# Computed Design Rounds for a Nanobody Against a DUF4398 Domain Protein

## Starting design

The target was a DUF4398 domain-containing protein from a candidate division NC10 bacterium. The binder was a nanobody, a single antibody domain that meets its target mainly through three loops, CDR1 to CDR3. Structures and outcomes alike are computed estimates, and only experiments could confirm them.

Target sequence: MGPAMTEEERAKKTAHLENSRTLGEQAYDDMYEKAHSPSAATACYNNAKEAFYAAINAANELGLTDEARRLEARLQHIKAVFRNQFP

Starting nanobody sequence: QVQLVESGGGLVQAGGSLRLSCAASGRTSNILRIGWFRQAPGKERDIVAAINIYTGSTYYADSVKGRFTISRDNAKNTVYLQMNSLKPEDTAVYYCNARVEDYERPLLIDSWGQGTQVTVSS

Structure prediction before any mutation:
Amino acid sequence: MGPAMTEEERAKKTAHLENSRTLGEQAYDDMYEKAHSPSAATACYNNAKEAFYAAINAANELGLTDEARRLEARLQHIKAVFRNQFP
Amino acid sequence: QVQLVESGGGLVQAGGSLRLSCAASGRTSNILRIGWFRQAPGKERDIVAAINIYTGSTYYADSVKGRFTISRDNAKNTVYLQMNSLKPEDTAVYYCNARVEDYERPLLIDSWGQGTQVTVSS
């Protein structure tokens, strides 16, 4: 749990977490869709990473330890897919 | 492994409706995205509609927006394509597709059904 957070601030951070997770998953799906273009696939991958970093940060600030761990594992899987399938 | 079986295709008059079903089996918990593609004779296979399992987001090709609806039943192993206001241009073989996570190699792969014919007559 970070510094004292109002109900309104907590709600806003929770929405940010969900939006960031959704953007990350969409970027990951787009990465595969763009596999024919290495530069486009890499851009999608970078967008996915940035979105997941934002989601992980939001989960940590909310004290959602299990959610943060699941997001970290998801991101590591996405990184591994990129390295294995898009080298 | 994920196996996909399509059903619900057939012959219908222009302006009519059909509902396609895709039943998924096997390692269905590994599915990232599931949807529908179609291929008319002499053309490439094109995406029609898809649903992302992680986000619930749907995608529709411009040519079918407002006419087709993709949905998932509560059992989560069957996806439907409701096709309304059908046009002769919708005539194609419709394929169910699943984008599947392989956590061991790792990589993403596509799994395909055998397809179901949809024919829309004037």

Residue numbers run sequentially along each chain. In the starting model, the nanobody sat on helical parts of the target, touching residues between R21 and E33 and between R74 and Q85. This surface mixes acidic residues (E25, D29, E33), a basic one (R74), aromatics (Y28, Y32) and a small nonpolar patch (A80, V81).

CDR3 of the binder supplied most contacts. Its R99 formed salt bridges with target D29 and E33, its E101 paired with target R74, and its P106 and L108 covered nonpolar and aromatic surface. In CDR1, L32 packed on target Y28, while R33 formed salt bridges with D29 and E33. In CDR2, Y54 and T55 lay against E25.

Each round below tested one or more mutations on the parent, meaning the best design so far.

## Round 1: R99→K

This CDR3 mutation swapped one positively charged side chain for another. In the parent, R99 formed salt bridges with target D29 and E33, hydrogen-bonded to the backbone of D29 and packed against Y32.

The mutant scored far below the parent, which was kept. The model no longer placed the binder with confidence, so no new contacts could be read. Lysine keeps the charge but lacks arginine's broad, flat end group, which probably served the acidic pair and Y32 together.

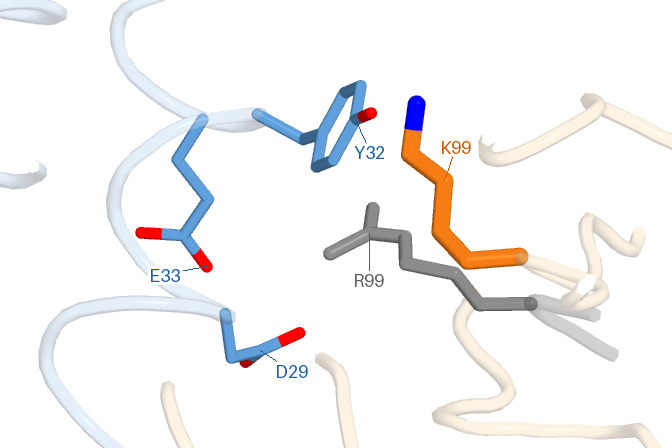
R99→K in close-up, with the old side chain in gray, the new one in orange and target residues D29, Y32 and E33 in blue. Here and below, any dashes link polar atoms that lie close in one sampled model; the text goes by what most predictions agree on, which may be fewer bonds.

## Round 2: L32→F / E101→Q

One mutation fell in CDR1 and one in CDR3. L32 packed on target Y28. E101 hydrogen-bonded to Y28 and H77, packed on Y28 and formed a salt bridge with R74.

Computed binding went down sharply, and the parent stayed in place. The pose became too uncertain to assign contacts to either new residue. Glutamine is close to glutamate in size but uncharged, so losing the charge opposite R74 is a likely contributor; the effect of F32 cannot be separated.

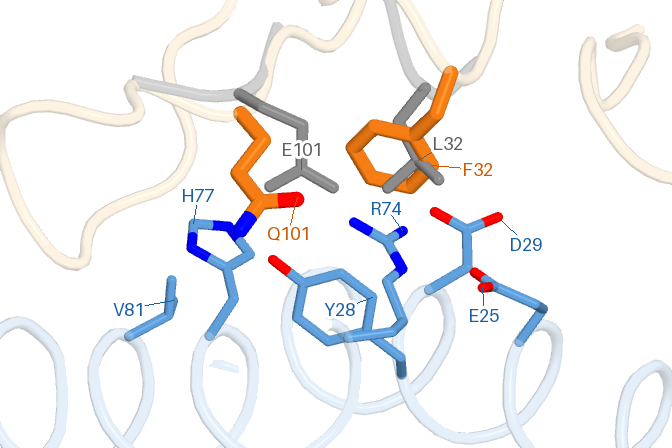
L32→F / E101→Q laid onto the earlier pose, with target residues Y28, R74 and H77 among those drawn.

## Round 3: Y54→I / I109→V

Y54, in CDR2, packed on target E25 and R74 and hydrogen-bonded to R74, while its backbone hydrogen-bonded to R21. I109, in CDR3, made only marginal contact with Y32.

The pair was predicted to diminish binding by a large margin and was dropped. No reliable arrangement emerged from the model. Isoleucine cannot replace tyrosine's side-chain hydrogen bond, which may have mattered here, though the two mutations were not tested apart in this round.

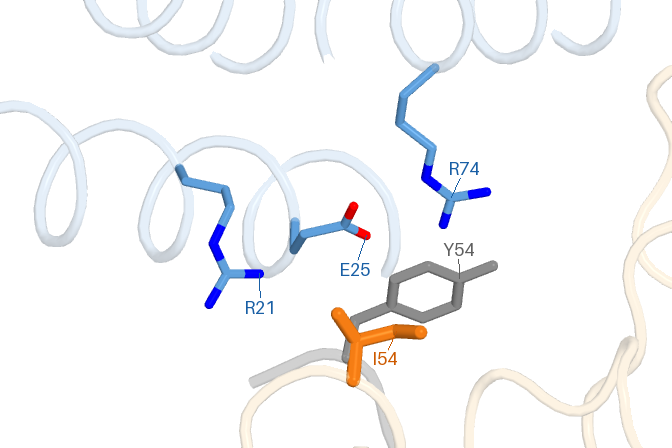
Y54→I laid onto the earlier pose, with target residues R21, E25 and R74.

## Round 4: L108→I / D110→E

Both mutations were conservative changes in CDR3. L108 packed on target Y28 and Y32, and its backbone hydrogen-bonded to Q85. D110 hydrogen-bonded to Y32 and packed on it.

This pair scored above the parent, and both mutations were carried forward. I108 kept its earlier contacts and added packing on V81; E110 kept the contacts D110 had made. The added nonpolar contact is a plausible reason for the gain, but the pair was never split.

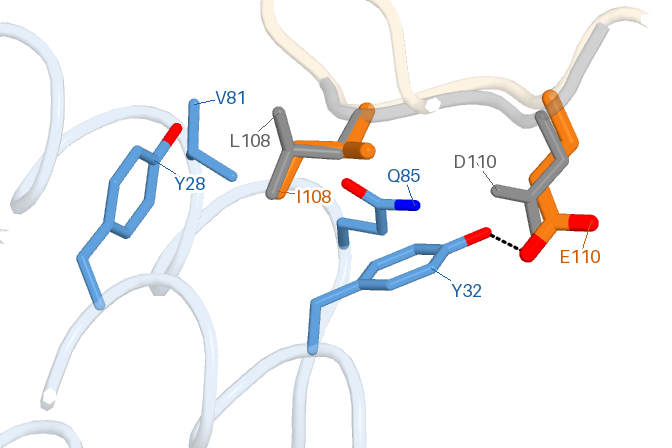
L108→I / D110→E in close-up, with target residues Y28, Y32, V81 and Q85.

## Round 5: Y54→I

This mutation was now tried alone, on a parent carrying I108 and E110. There, Y54 packed on target E25 and R74.

Computed binding again fell steeply, and Y54 was retained. The binder's placement was not dependable, leaving no contacts to compare. The smaller, nonaromatic isoleucine probably offered R74 less surface than tyrosine did.

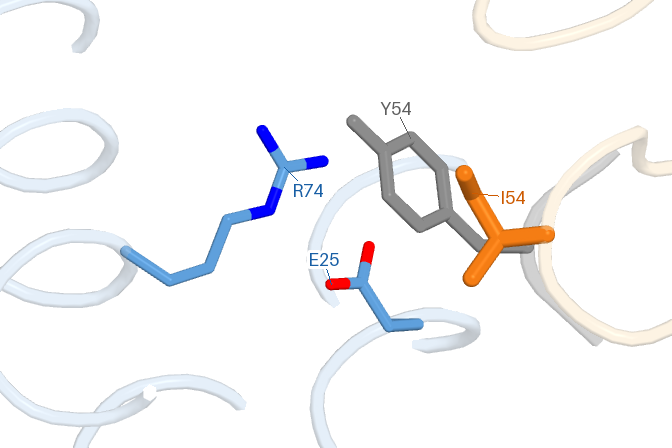
Y54→I laid onto the earlier pose, with target residues E25 and R74.

## Round 6: D102→G / L107→V

Both positions lie in CDR3. D102 only brushed target H77, whereas L107 packed on Q85.

The double mutant scored far below the parent and was set aside. Confidence in the pose was lost. Glycine removes a charged side chain and valine is smaller than leucine, but the contacts do not show which change did the damage.

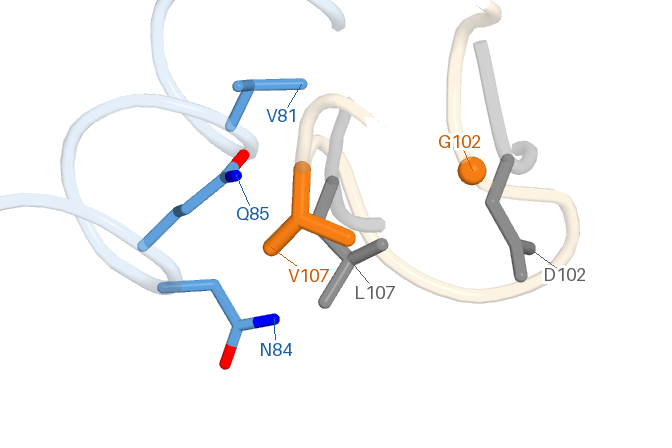
D102→G / L107→V laid onto the earlier pose, with target residues V81, N84 and Q85.

## Round 7: Y103→L / P106→R

Two more CDR3 positions changed. Y103 packed on target H77. P106 packed on A80, V81 and N84, and its backbone hydrogen-bonded to N84.

A large drop in binding was predicted, so neither mutation was kept. The model gave no trustworthy position for either side chain. A charged arginine is a poor match for nonpolar A80 and V81, and leucine takes away the aromatic ring facing H77; either loss could have contributed.

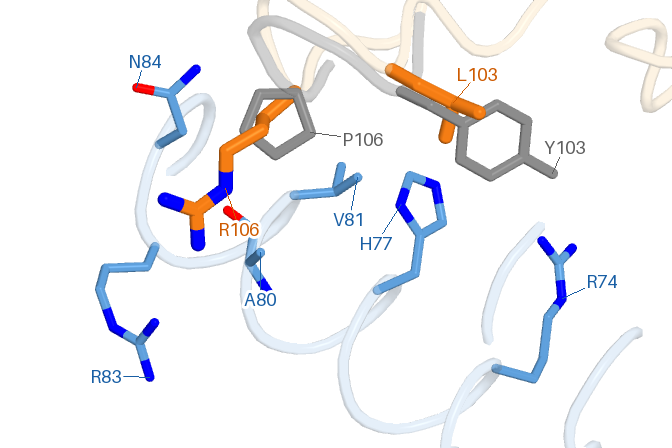
Y103→L / P106→R laid onto the earlier pose, with target residues H77, A80, V81 and N84 among those drawn.

## Round 8: L107→W

This mutation put a large aromatic residue where L107 packed on target Q85.

It scored far below the parent, and L107 stayed. The interface could no longer be modelled with confidence. Tryptophan's bulk may simply be too much for this position.

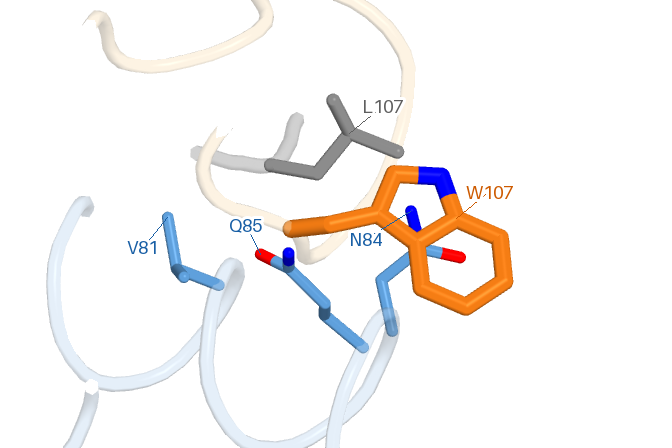
L107→W laid onto the earlier pose, with target residues V81, N84 and Q85.

## Round 9: R105→L / P106→Y

R105 touched the target through its backbone, which hydrogen-bonded to N84. Its neighbor P106 packed on A80, V81 and N84 and made a backbone hydrogen bond to N84 as well.

Computed binding was essentially unchanged, so the parent was kept. L105 preserved its backbone hydrogen bond. Y106 lost its own but kept the packing and extended it to H77, and this loss and gain may roughly have cancelled.

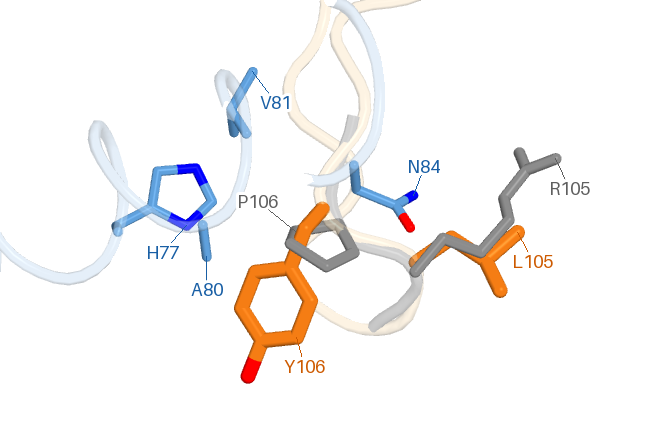
R105→L / P106→Y in close-up, with target residues H77, A80, V81 and N84.

## Round 10: S57→N / E101→P

S57, in CDR2, lay at the edge of contact with target Q26. E101, in CDR3, still held its salt bridge with R74, its hydrogen bonds to Y28 and H77, and its packing on Y28.

The pair was predicted to diminish binding severely and was rejected. No pose could be relied on. Proline has no charge to pair with R74, a likely handicap, although N57 was changed at the same time.

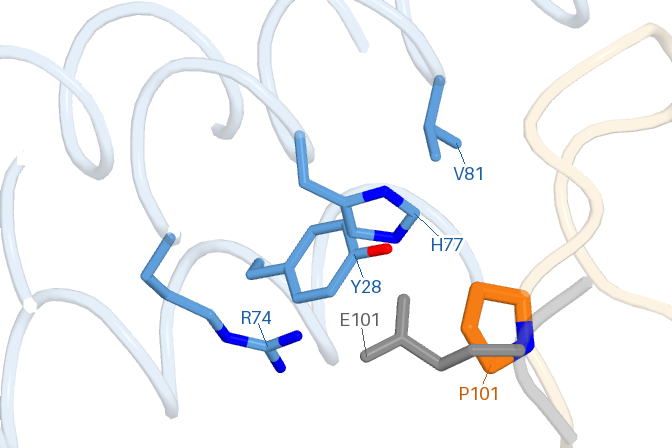
E101→P laid onto the earlier pose, with target residues Y28, R74, H77 and V81.

## Round 11: S57→R / L107→I

The same CDR2 position now received a long, positively charged side chain, while L107, which packed on target Q85, became its isomer isoleucine. S57 had made only slight contact with Q26.

Computed binding went up, and both mutations joined the parent. R57 packed on Q26, I107 kept its packing on Q85, and the unchanged E101 gained packing on H77. The longer arginine reaches more of the target, which may have helped, but the two mutations were not separated.

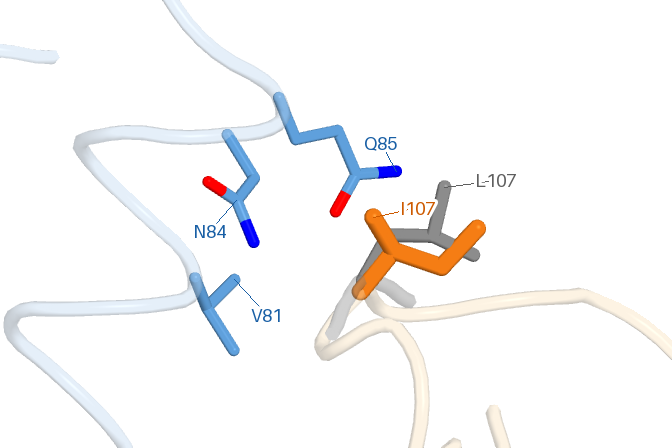
L107→I in close-up, with target residues V81, N84 and Q85.

## Round 12: Y54→I / E101→P

In the new parent, Y54 packed on target E25 but no longer on R74. E101 kept its salt bridge with R74, its hydrogen bonds to Y28 and H77, and its packing on both.

The double mutant scored far below the parent, which was unchanged. Its contacts could not be assigned with any confidence. Losing the negative charge that faced R74 is again a reasonable explanation, but this round alone could not separate it from the change at position 54.

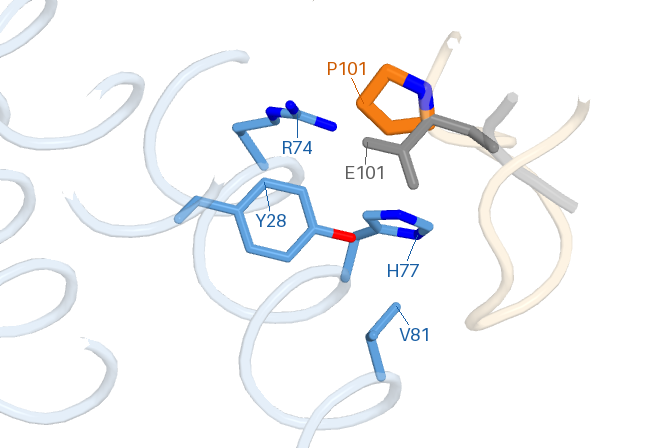
E101→P in close-up, with target residues Y28, R74, H77 and V81.

## Round 13: Y54→I

The CDR2 mutation was tested alone on the same parent, where Y54 packed only on target E25.

This time it was predicted to boost binding, and I54 was carried forward. I54 kept the packing on E25. With R74 no longer touched by Y54, there was probably less to lose than in round 5. Because rounds 12 and 13 shared a parent, the comparison also assigns the steep drop in round 12 to E101→P, at least when I54 is present.

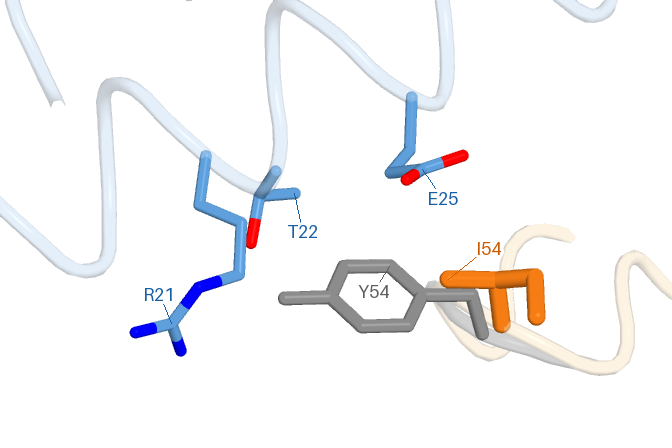
Y54→I in close-up, with target residues R21, T22 and E25.

## Round 14: R57→Y / R99→I

Both mutations removed an arginine. In this parent, R57 packed on target Q26 and formed salt bridges with D29 and D30. R99 formed salt bridges with D29 and E33 and packed on Y32.

Computed binding went down by a wide margin, and both arginines stayed. The binder could not be placed reliably. Neither tyrosine nor isoleucine carries a positive charge to answer this acidic surface, which probably explains much of the loss.

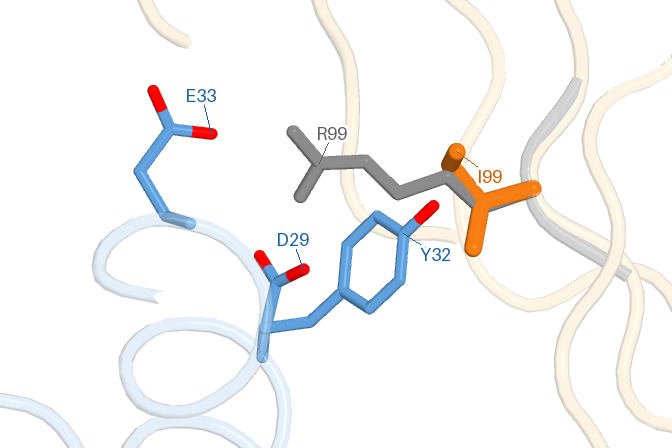
R99→I laid onto the earlier pose, with target residues D29, Y32 and E33.

## Round 15: R99→I / I108→L

R99 was again replaced by isoleucine, while position 108 returned to leucine. R99 held D29 and E33 and packed on Y32; I108 packed on target Y28, Y32 and V81, with a backbone hydrogen bond to Q85.

The result scored far below the parent and was discarded. The binder shifted on the target, neither new residue held a stable contact, and T55 lost its packing on E25. Removing R99's charge likely weakened the hold on the acidic residues, though L108 may have contributed.

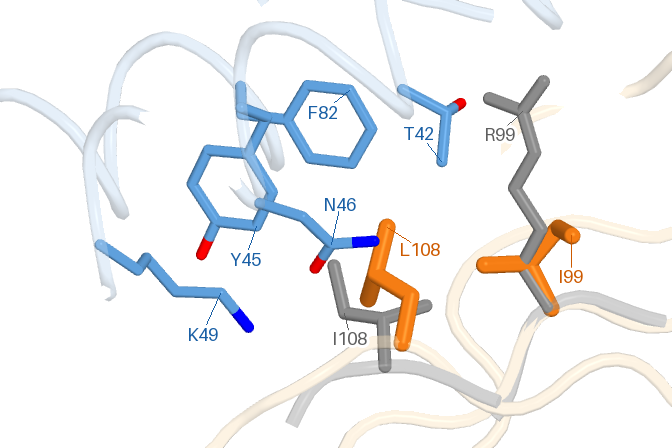
R99→I / I108→L, with the old binder laid onto the new pose and target residues T42, Y45, N46, K49 and F82.

## Round 16: Y103→R / I107→T

In the parent, Y103 hydrogen-bonded to target R74 and packed on H77, and I107 packed on Q85.

The pair scored below the parent, a clear but less drastic drop, and was not kept. R103 scarcely met H77, while T107 still packed on Q85. P106 gained packing on V81, but N52 lost a hydrogen bond to D29. Placing a positive arginine near R74 was probably unfavorable, though T107 changed too.

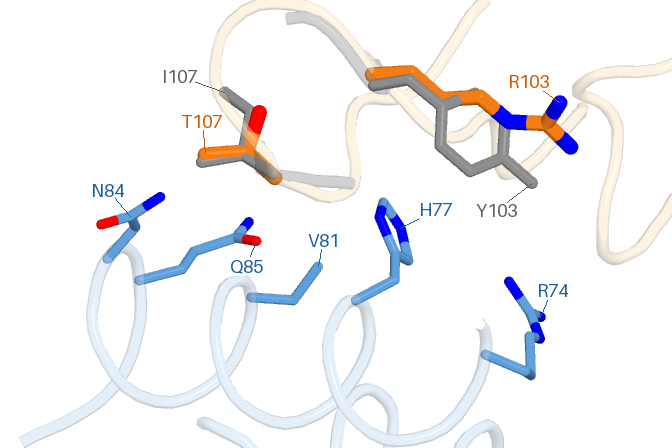
Y103→R / I107→T in close-up, with target residues R74, H77, V81, N84 and Q85.

## Final design

The best design was the parent from round 13, carrying Y54→I / S57→R / L107→I / L108→I / D110→E. It scored far above the starting design, and its interface was modelled with confidence.

Final nanobody sequence: QVQLVESGGGLVQAGGSLRLSCAASGRTSNILRIGWFRQAPGKERDIVAAINIITGRTYYADSVKGRFTISRDNAKNTVYLQMNSLKPEDTAVYYCNARVEDYERPIIIESWGQGTQVTVSS

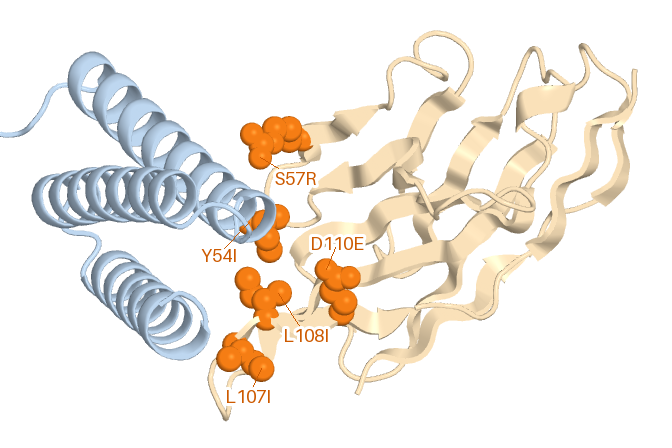
The whole final complex, with the target in pale blue, the binder in pale orange and the side chains that differ from the start as orange spheres.

## What this target wants from a binder

The predictions favor a binder that answers the target's charges. Position 99 wants arginine: lysine alone failed, and isoleucine failed in both pairs that contained it. Position 101 wants glutamate, facing R74; glutamine and proline both came with large losses, and rounds 12 and 13 together point to proline itself. Arginine at 57 suits D29 and D30, though its benefit was never isolated.

Around these charges, the predictions favor compact nonpolar side chains. Isoleucine at 108 fits Y28, Y32 and V81, and isoleucine at 107 fits beside Q85, where tryptophan alone was strongly disfavored. Both isoleucines arrived with partners, so their separate value is uncertain. Position 103 appears to prefer tyrosine, near R74 and H77, but its replacements were also tested only in pairs. Position 106 accepted proline or tyrosine against A80 and V81, while arginine there was part of a failed pair.

Position 54 teaches caution: isoleucine was unfavorable in one parent and favorable in a later one. The changes to avoid are losing charge at 99 or 101, adding bulk at 107, and assuming that a mutation's effect will carry over to a different background.